Target: cytochrome c domain-containing protein from Acidobacteriota (the sequence may be only one domain of it). MVALAPALSGARAEEASVEHGKYLVEHVARCPECHTPRTESGELDRSRWMKGATLMALPIISPRDAYRKSPDLSSTSPLWSRWGEDGVERFLQTARNPRGNHADPPMPTYTLNAEDAQAIVAYLRTLP
Starting binder, a 72-residue minibinder: DLFERILRQVREFLQQFDPEDRRQFLNTFKVEFEKFLERGGFSEEERERGRRLLQRFLRAERRRIRREERRQ

Backbone model:
């Protein structure tokens, strides 16, 4: 009885964190608007969810160094080996990557608390 | 004409991209141009004209992409 309770509690907590992260990603931060390509109809392409996309960096409204592509944020992205989960979490909390560089436009600067940043990372690590 | 000027500049900008990047850009541009028409304080006649110009532009650029892909 006791040995099973911790394991079930841990699995339920992780599942709740993933669901919280999904809500934050989709409805609050709205990461897919920039990290997911669109179809010809203009809808987000579910088959390429969070795989990165070509950004619209028009010359008349964009900084000279504006990002032209957004990175893949799915579980298979090289981001995870490059920054680690802790690096991505800290980026969401401080807007600084592990090298100390600040996020550049059009990536927003987030200052999330640790729980929310962890939830987002937990969700992203579930994406195929 | 403002709409035509914007579309000409976008066409020129697209020349730096390969076909797949151009396709993705156009798909996002469609959404953003439609928002611009809705929110820009234009009359319904102006919005209709903008939508027709947009549709013609997208059709032409997507056709150019398909022609380029057949050559590759």
């Amino acid at each position: 009885m006791v040995a099973l309770a911790p394991a079930l509690s841990g699995a339920r907590a992780e599942e709740a964190s993933v669901e919280h992260g999904k809500y934050l990603v989709e409805h609050v931060a709205r990461c897919p608007e920039c990290h997911t390509p669109r179809t010809e109809s203009g809808e987000l392409d579910r088959s390429r969810w969070m795989k990165g996309a070509t950004l619209m960096a028009l010359p008349i409204i964009s900084p000279r160094d504006a990002y032209r592509k957004s990175p893949d944020l799915s579980s298979t992205s090289p981001l995870w080996s490059r920054w680690g989960e802790d690096g991505v979490e800290r980026f969401l909390q401080t807007a600084r990557n592990p090298r100390g560089n600040h996020a550049d436009p059009p990536m927003p600067t987030y200052t999330l608390n640790a729980e929310d940043a962890q939830a987002i990372v937990a969700y992203l690590r579930t994406l195929p | 004409d403002l709409f035509e000027r914007i579309l000409r500049q976008v066409r020129e900008f697209l020349q730096q991209f390969d076909p797949e990047d151009r396709r993705q850009f156009l798909n996002t541009f469609k959404v953003e141009f439609e928002k611009f028409l809705e929110r820009g304080g234009f009359s319904e006649e102006e919005r209709e004209r903008g939508r027709r110009l947009l549709q013609r532009f997208l059709r032409a650029e997507r056709r150019r992409i398909r022609r380029e892909e057949r050559r590759q």

All structures and outcomes on this page are computed predictions; none of them has been measured in an experiment.

The first round tried D21P on the starting binder. Once the D21P variant is considered, binding to the target is expected to stay level with the best design so far, so the start was kept. D21 sits on helix 2, where its acidic side chain made an H-bond to the target's T54 and a salt bridge with the target's K69. Proline can do neither, and P21 had no lasting contact. The binder also shifted on the target: F13 moved from P59 to P63, F17 packed on Y67, and T28 picked up an H-bond to the backbone of T54, while Q24 lost its H-bonds to T54. The new contacts may have offset the lost ones.

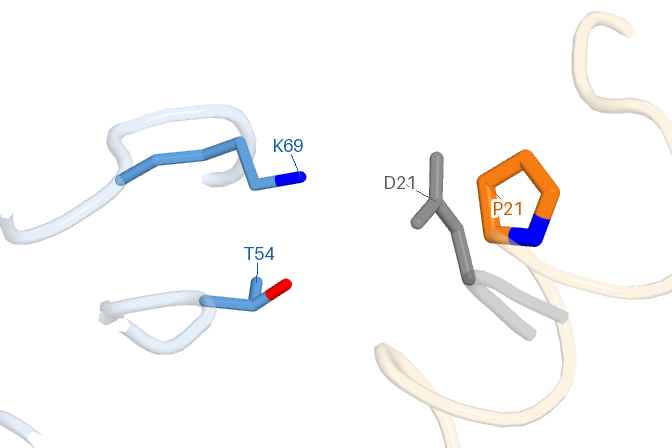
Close-up of D21P, with the old side chain in gray, the new one in orange and the target's T54 and K69 in blue. Dashes in these pictures mark polar contacts in a single prediction; the text goes by what most predictions agree on, which may be fewer bonds.

The next round swapped V31Q, also on helix 2. Introduced into the binder, V31Q gives an affinity that is predicted to be badly compromised, far below the best design so far, and the start stayed in place. V31 had packed on the target's R38 and G42, a small greasy contact. With glutamine there, the model did not settle on an arrangement it could trust, so there are no new contacts to read. A likely reason is that glutamine's polar end is a poor replacement for valine in a spot that was filled by packing alone.

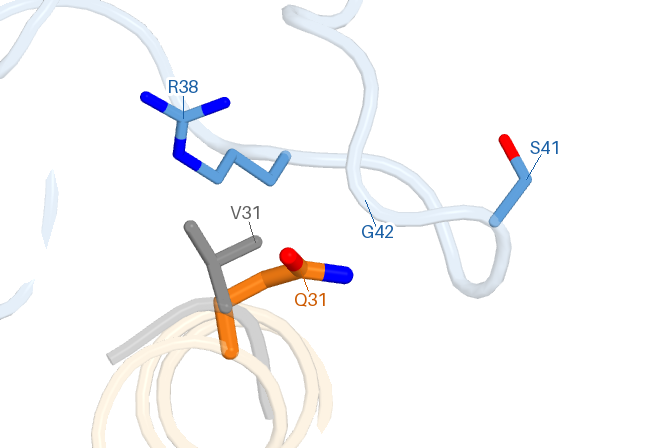
Close-up of V31Q, with the target's R38, S41 and G42.

Then came a double swap, F13L/N27R. Our model estimated that F13L/N27R strongly diminished binding, and the start remained the best design so far. F13, on helix 1, had packed on the target's P59. N27, on helix 2, had made an H-bond to the backbone of R38 and packed on R38, T39 and E40. Neither new residue can be placed with confidence. Arginine at 27 would bring a bulky positive charge close to the target's own R38, which may have hurt, but the two swaps were never separated, so the blame can't be assigned.

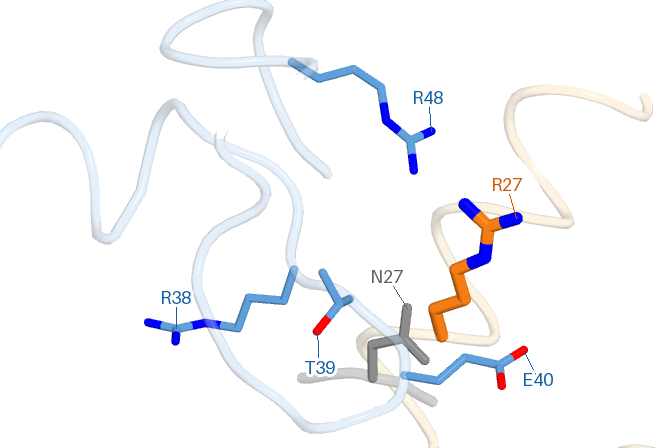
Close-up of N27R, with the target's R38, T39, E40 and R48.

The following round tried I6T/Q24F. Should the binder carry I6T/Q24F, its affinity for the target is predicted to rise, and both swaps were carried forward. Position 6, on helix 1, had no lasting contact before or after. On helix 2, Q24 had made H-bonds to the side chain and backbone of the target's T54 and packed on it; F24 packed on R48 instead. The binder shifted too. F13 moved from P59 to Y67, T28 packed on T54 and F29 added L58, while D21 lost both its H-bond to T54 and its salt bridge with K69. The contacts show a trade of polar bonds for packing, but they don't say which swap brought the gain.

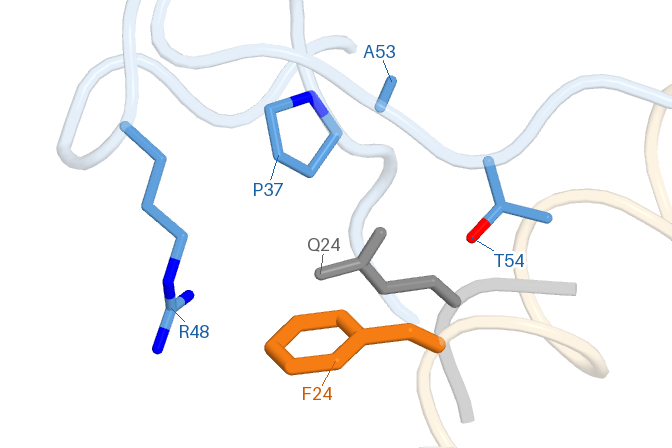
Close-up of Q24F, with the target's P37, R48, A53 and T54.

Position 24 was then changed again, with F24D. With F24D, binding comes out stronger than for the best design so far, by the model's estimate, and D24 was carried forward alongside T6. F24 had only packed on the target's R48, whereas D24 formed a salt bridge with it. The salt bridge between D21 and the target's K69 also came back. The probable reason is charge: a short acidic side chain suits a basic residue like R48 better than an uncharged ring does.

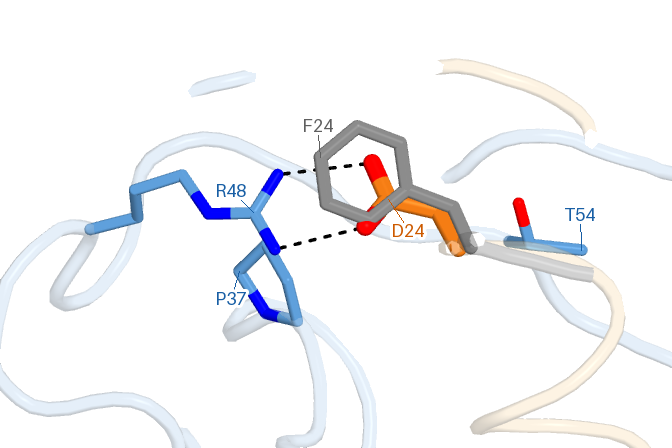
Close-up of F24D, with the target's P37, R48 and T54.

The next round moved to helix 3 with R62F. Under R62F, affinity for the target is predicted to go down, so R62 was kept. R62 had made an H-bond to the backbone of the target's E40 and packed on its side chain. F62 still packed on E40 but had no way to make the H-bond. Elsewhere, R23 gained a salt bridge with E40, but K35 came close to the target's R38, which has the same charge, and two other bonds were lost: D21 with K69, and T28 with the backbone of T54. The drop fits the loss of a charged, H-bonding side chain beside an acidic residue.

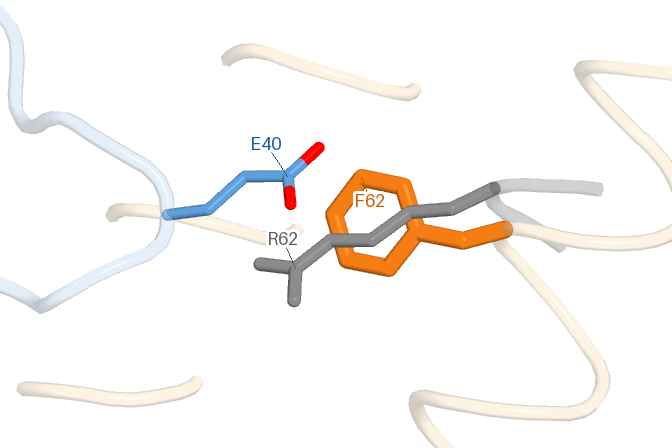
Close-up of R62F, with the target's E40.

R62F was then tried together with a second swap, as K30R/R62F. Once the K30R/R62F variant is considered, binding to the target is expected to decrease relative to the best design so far, and neither swap was kept. K30, on helix 2, had packed on the target's S41; R30 left it and made only slight contact with E40. F62 touched E40 only lightly as well, and its H-bond was gone. R23 again gained a salt bridge with E40, and T28 again lost its H-bond to the backbone of T54. R62F had already been predicted to weaken binding alone, so this pair doesn't show what K30R added.

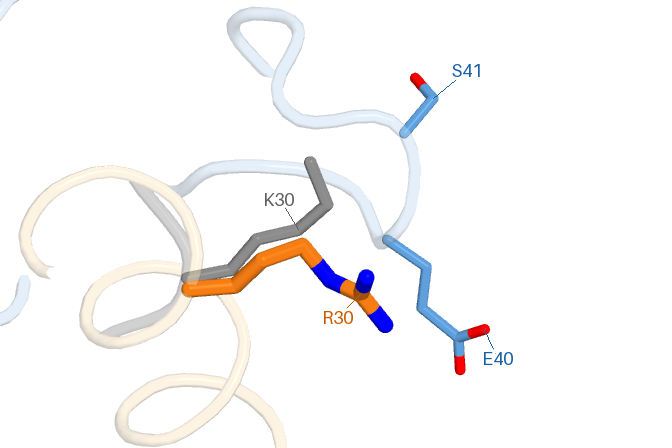
Close-up of K30R in the K30R/R62F variant, with the target's E40 and S41.

K30R was next tried by itself. Introduced into the binder, K30R gives an affinity that is predicted to be compromised, and K30 stayed. This happened even though R30 looked well placed: it kept its packing on the target's S41 and added an H-bond to the backbone of E40. That is the same stretch of backbone R62 had been using, and R62 lost its H-bond there. T28 lost its H-bond to the backbone of T54 too. It looks as if the longer-reaching arginine took over a bond the binder already had, rather than adding a new one.

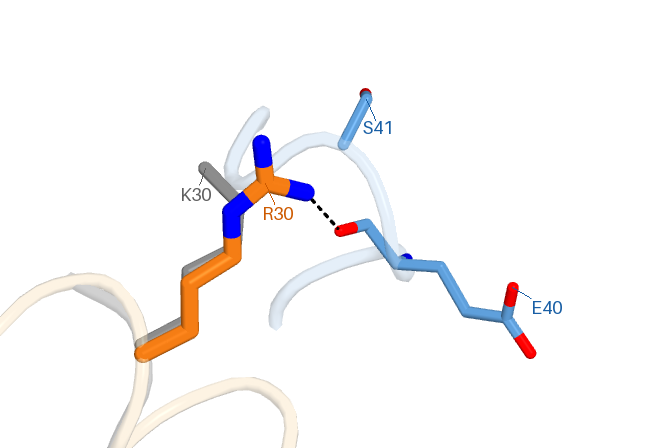
Close-up of K30R as a single swap, with the target's E40 and S41.

The next round went back to helix 1 with F13I. Our model estimated that F13I boosted binding by a large margin, and I13 was carried forward with T6 and D24. F13 had packed on the target's P63 and Y67; I13 packed on Y67 only. Isoleucine is smaller but still fully hydrophobic, so it may sit against Y67 with less crowding. Even so, a shorter list of contacts doesn't explain a gain this large.

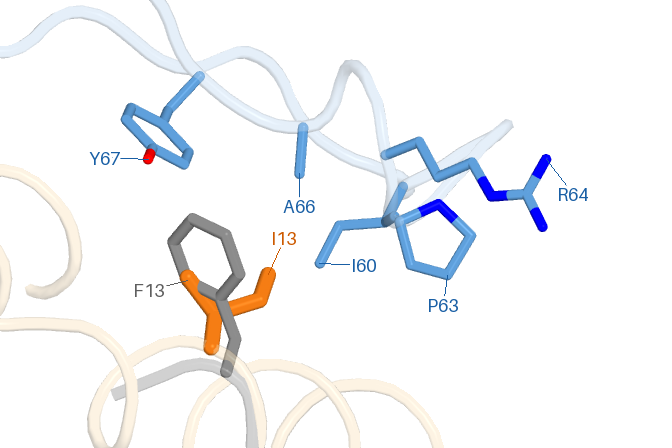
Close-up of F13I, with the target's I60, P63, R64, A66 and Y67.

Another double swap followed, D24L/F33N, with both positions on helix 2. Should the binder carry D24L/F33N, its affinity for the target is predicted to fall steeply, and the best design so far didn't change. D24 had held its salt bridge with the target's R48, and F33 had packed on L58. The model gave no trustworthy placement for either new residue. Leucine can't pair with a positive charge, and asparagine is a polar stand-in for a ring that lay on a greasy residue, so either swap could have done damage. They were only tried together.

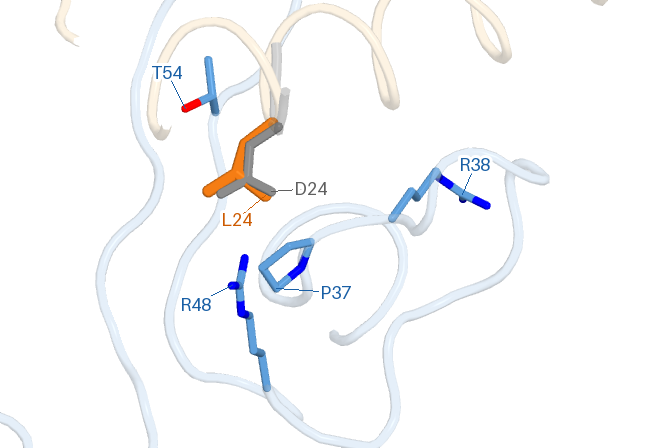
Close-up of D24L, with the target's P37, R38, R48 and T54.

K30R then got another round, this time in the binder carrying I13. With K30R, binding comes out weaker than for the best design so far, according to the prediction, so lysine stayed at 30. K30 now made an H-bond to the backbone of the target's S41. R30 packed on S41 and made its H-bond to the backbone of E40 instead. On paper that is no loss of contact, so the contacts alone don't explain the drop. The bulkier arginine head may simply fit less well here.

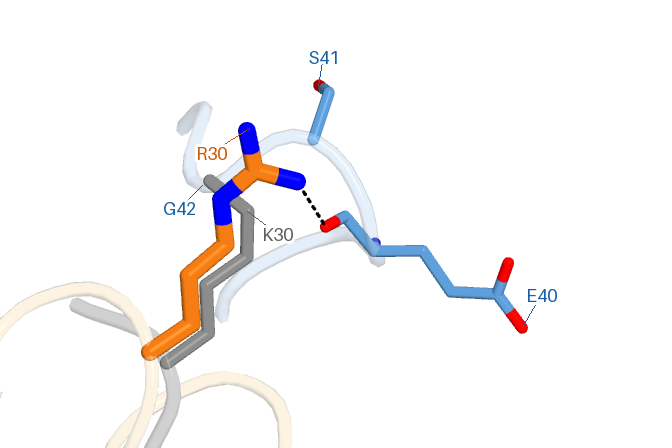
Close-up of K30R in the binder carrying I13, with the target's E40, S41 and G42.

The following round tried F29V on helix 2. Under F29V, affinity for the target is predicted to hold steady, and F29 was kept. F29 had packed on the target's M56 and L58. V29 is smaller and reached only M56, but T6 now packed on L58, which may have made up the difference. K30 also changed, packing on E40 in place of its H-bond to the backbone of S41. Either way, the spot next to M56 stayed hydrophobic.

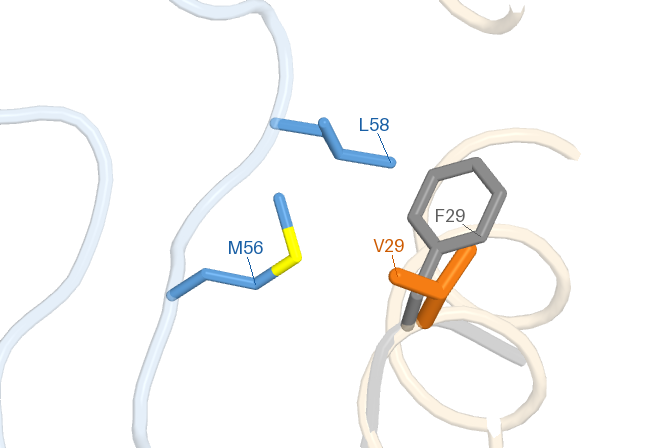
Close-up of F29V, with the target's M56 and L58.

A neighboring position on helix 2 was tested with F25L. Once the F25L variant is considered, binding to the target is expected to stay about level with the best design so far, and F25 stayed. F25 had packed on the target's T54, M56 and Y67. L25 kept T54 and M56 but lost Y67, while V10 on helix 1 began to pack on M56. Leucine is also hydrophobic and of fair size, which probably explains why so little changed.

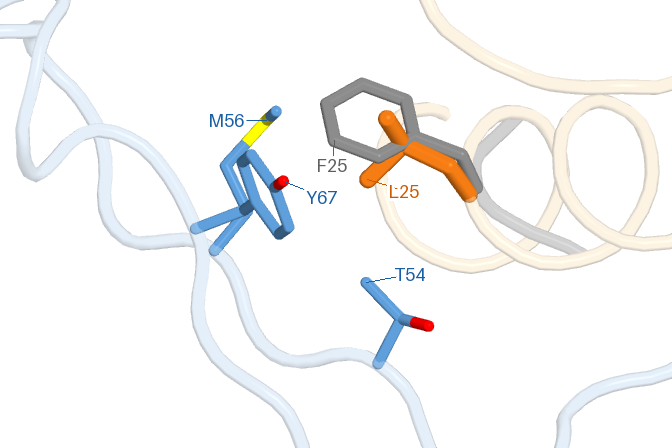
Close-up of F25L, with the target's T54, M56 and Y67.

Position 31 came up again with V31D. Introduced into the binder, V31D gives an affinity that is predicted to be severely compromised, and V31 was kept. V31 had packed on the target's R38 and G42. D31 still packed on R38 but lost G42, and no salt bridge with R38 appeared despite the opposite charges. Two nearby H-bonds went as well, K30's to the backbone of S41 and R62's to the backbone of E40. The likely cost is putting a charged group where a small hydrophobic one had packed.

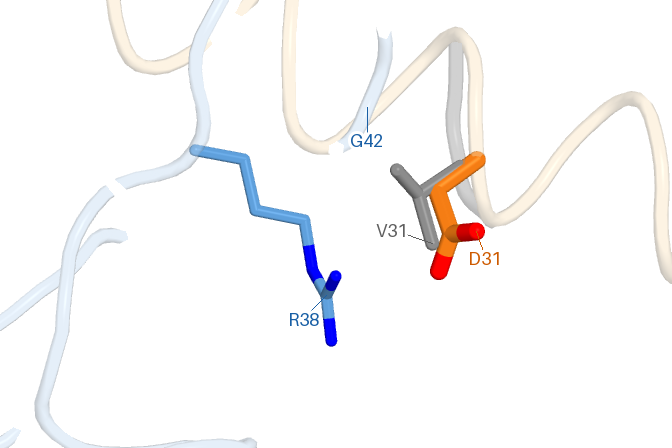
Close-up of V31D, with the target's R38 and G42.

The next round paired D24Q/R62K. Our model estimated that D24Q/R62K greatly diminished binding, and neither swap was carried forward. Q24 had no charge to offer the target's R48, so the salt bridge was lost and only slight contact with P37 and R48 remained. K62 kept its packing on the target's E40 and formed a salt bridge with it, but R62's H-bond to the E40 backbone was gone. K30 lost its H-bond to the backbone of S41 too. The missing charge at 24 is a plausible cause, though the pair doesn't isolate it.

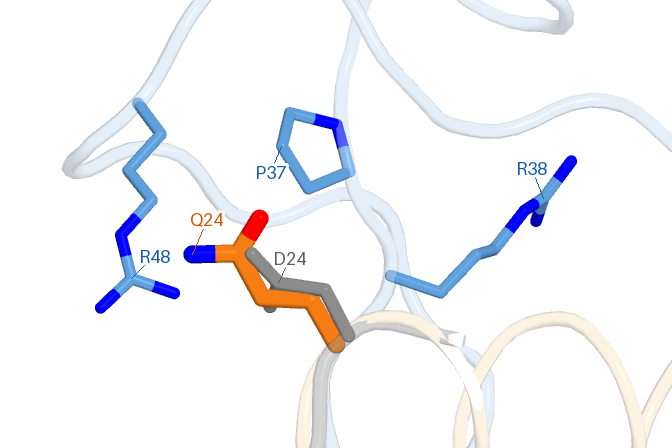
Close-up of D24Q, with the target's P37, R38 and R48.

Position 30 was then cut back with K30A. Should the binder carry K30A, its affinity for the target is predicted to hold steady, and K30 was kept. The lysine's H-bond to the backbone of the target's S41 disappeared, and A30 had no lasting contact of its own. That bond therefore seems to add little to the predicted binding. It also suggests that K30R's trouble came from the arginine itself, not from losing the lysine.

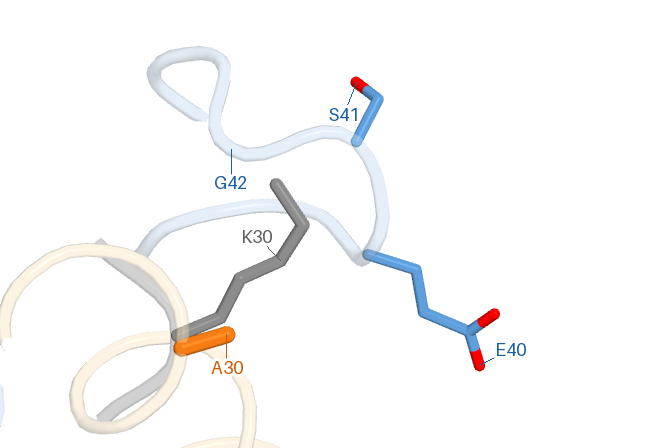
Close-up of K30A, with the target's E40, S41 and G42.

Another round changed two charges at once, R5E/R63E. With R5E/R63E, binding comes out about equal to the best design so far, as predicted, and both arginines stayed. R5 is on helix 1 and R63 on helix 3. Neither had a lasting contact with the target, and neither did the glutamates that replaced them. Reversing charge at two places away from the contacts would be expected to matter little.

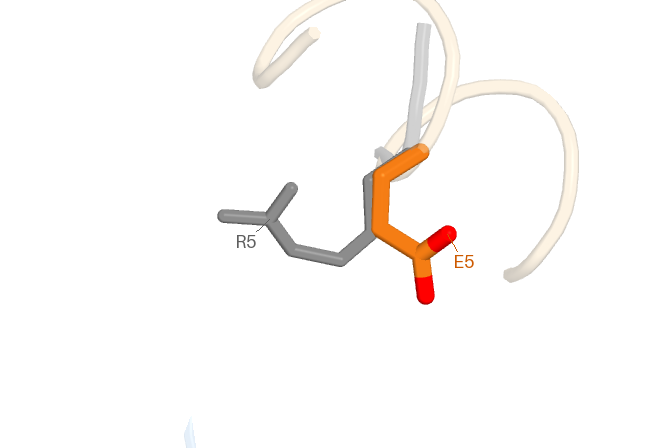
Close-up of R5E, with no target residue close enough to be drawn.

The best design overall is the starting binder with I6T, F13I and Q24D, position 24 having passed through phenylalanine on the way. It is predicted to bind far better than the start, and its modelled interface is confident. Whether it really binds is unknown.

Final binder: DLFERTLRQVREILQQFDPEDRRDFLNTFKVEFEKFLERGGFSEEERERGRRLLQRFLRAERRRIRREERRQ

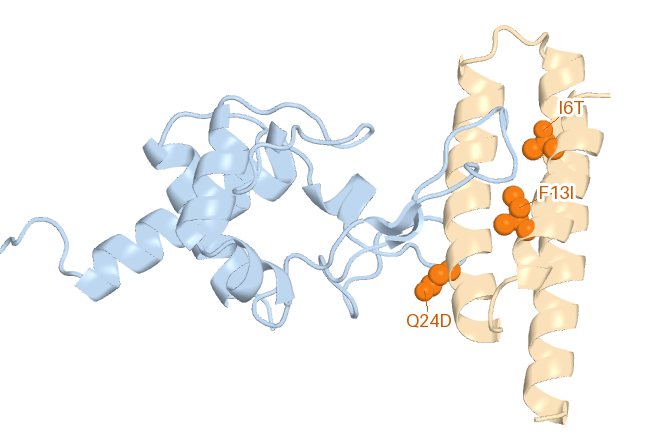
The whole final complex, with the target in pale blue, the binder in pale orange and the side chains that differ from the start as orange spheres.

What this target seems to want is a binder whose helix 2 carries most of the interface, with helices 1 and 3 helping at the edges. At 24, the predictions favor an acidic side chain facing the target's R48. Aspartate was predicted to beat phenylalanine there, and leucine and glutamine both appeared in variants that fell badly, though each came with a second swap. At 31, they favor a small hydrophobic residue against R38 and G42, and both polar replacements, glutamine and aspartate, were costly. At 13, isoleucine against Y67 was strongly favored over phenylalanine; leucine was only seen together with N27R, so it remains open.

Positions 25 and 29 need hydrophobic side chains around M56, but the exact one seems flexible, since leucine at 25 and valine at 29 held level. F33 packs on L58 and is best left hydrophobic, with the caution that F33N was only tried beside D24L. At 62, the predictions favor arginine, which reaches the backbone of E40; phenylalanine was worse, and lysine is unresolved. N27 is worth keeping for its contacts with R38, T39 and E40, though its own share was never isolated.

At 30, lysine or alanine will do, and arginine is best avoided. D21's salt bridge with K69 looks helpful but not essential, since proline held level there in the starting binder. Charge changes at 5 and 63, away from the target, are predicted to make little difference.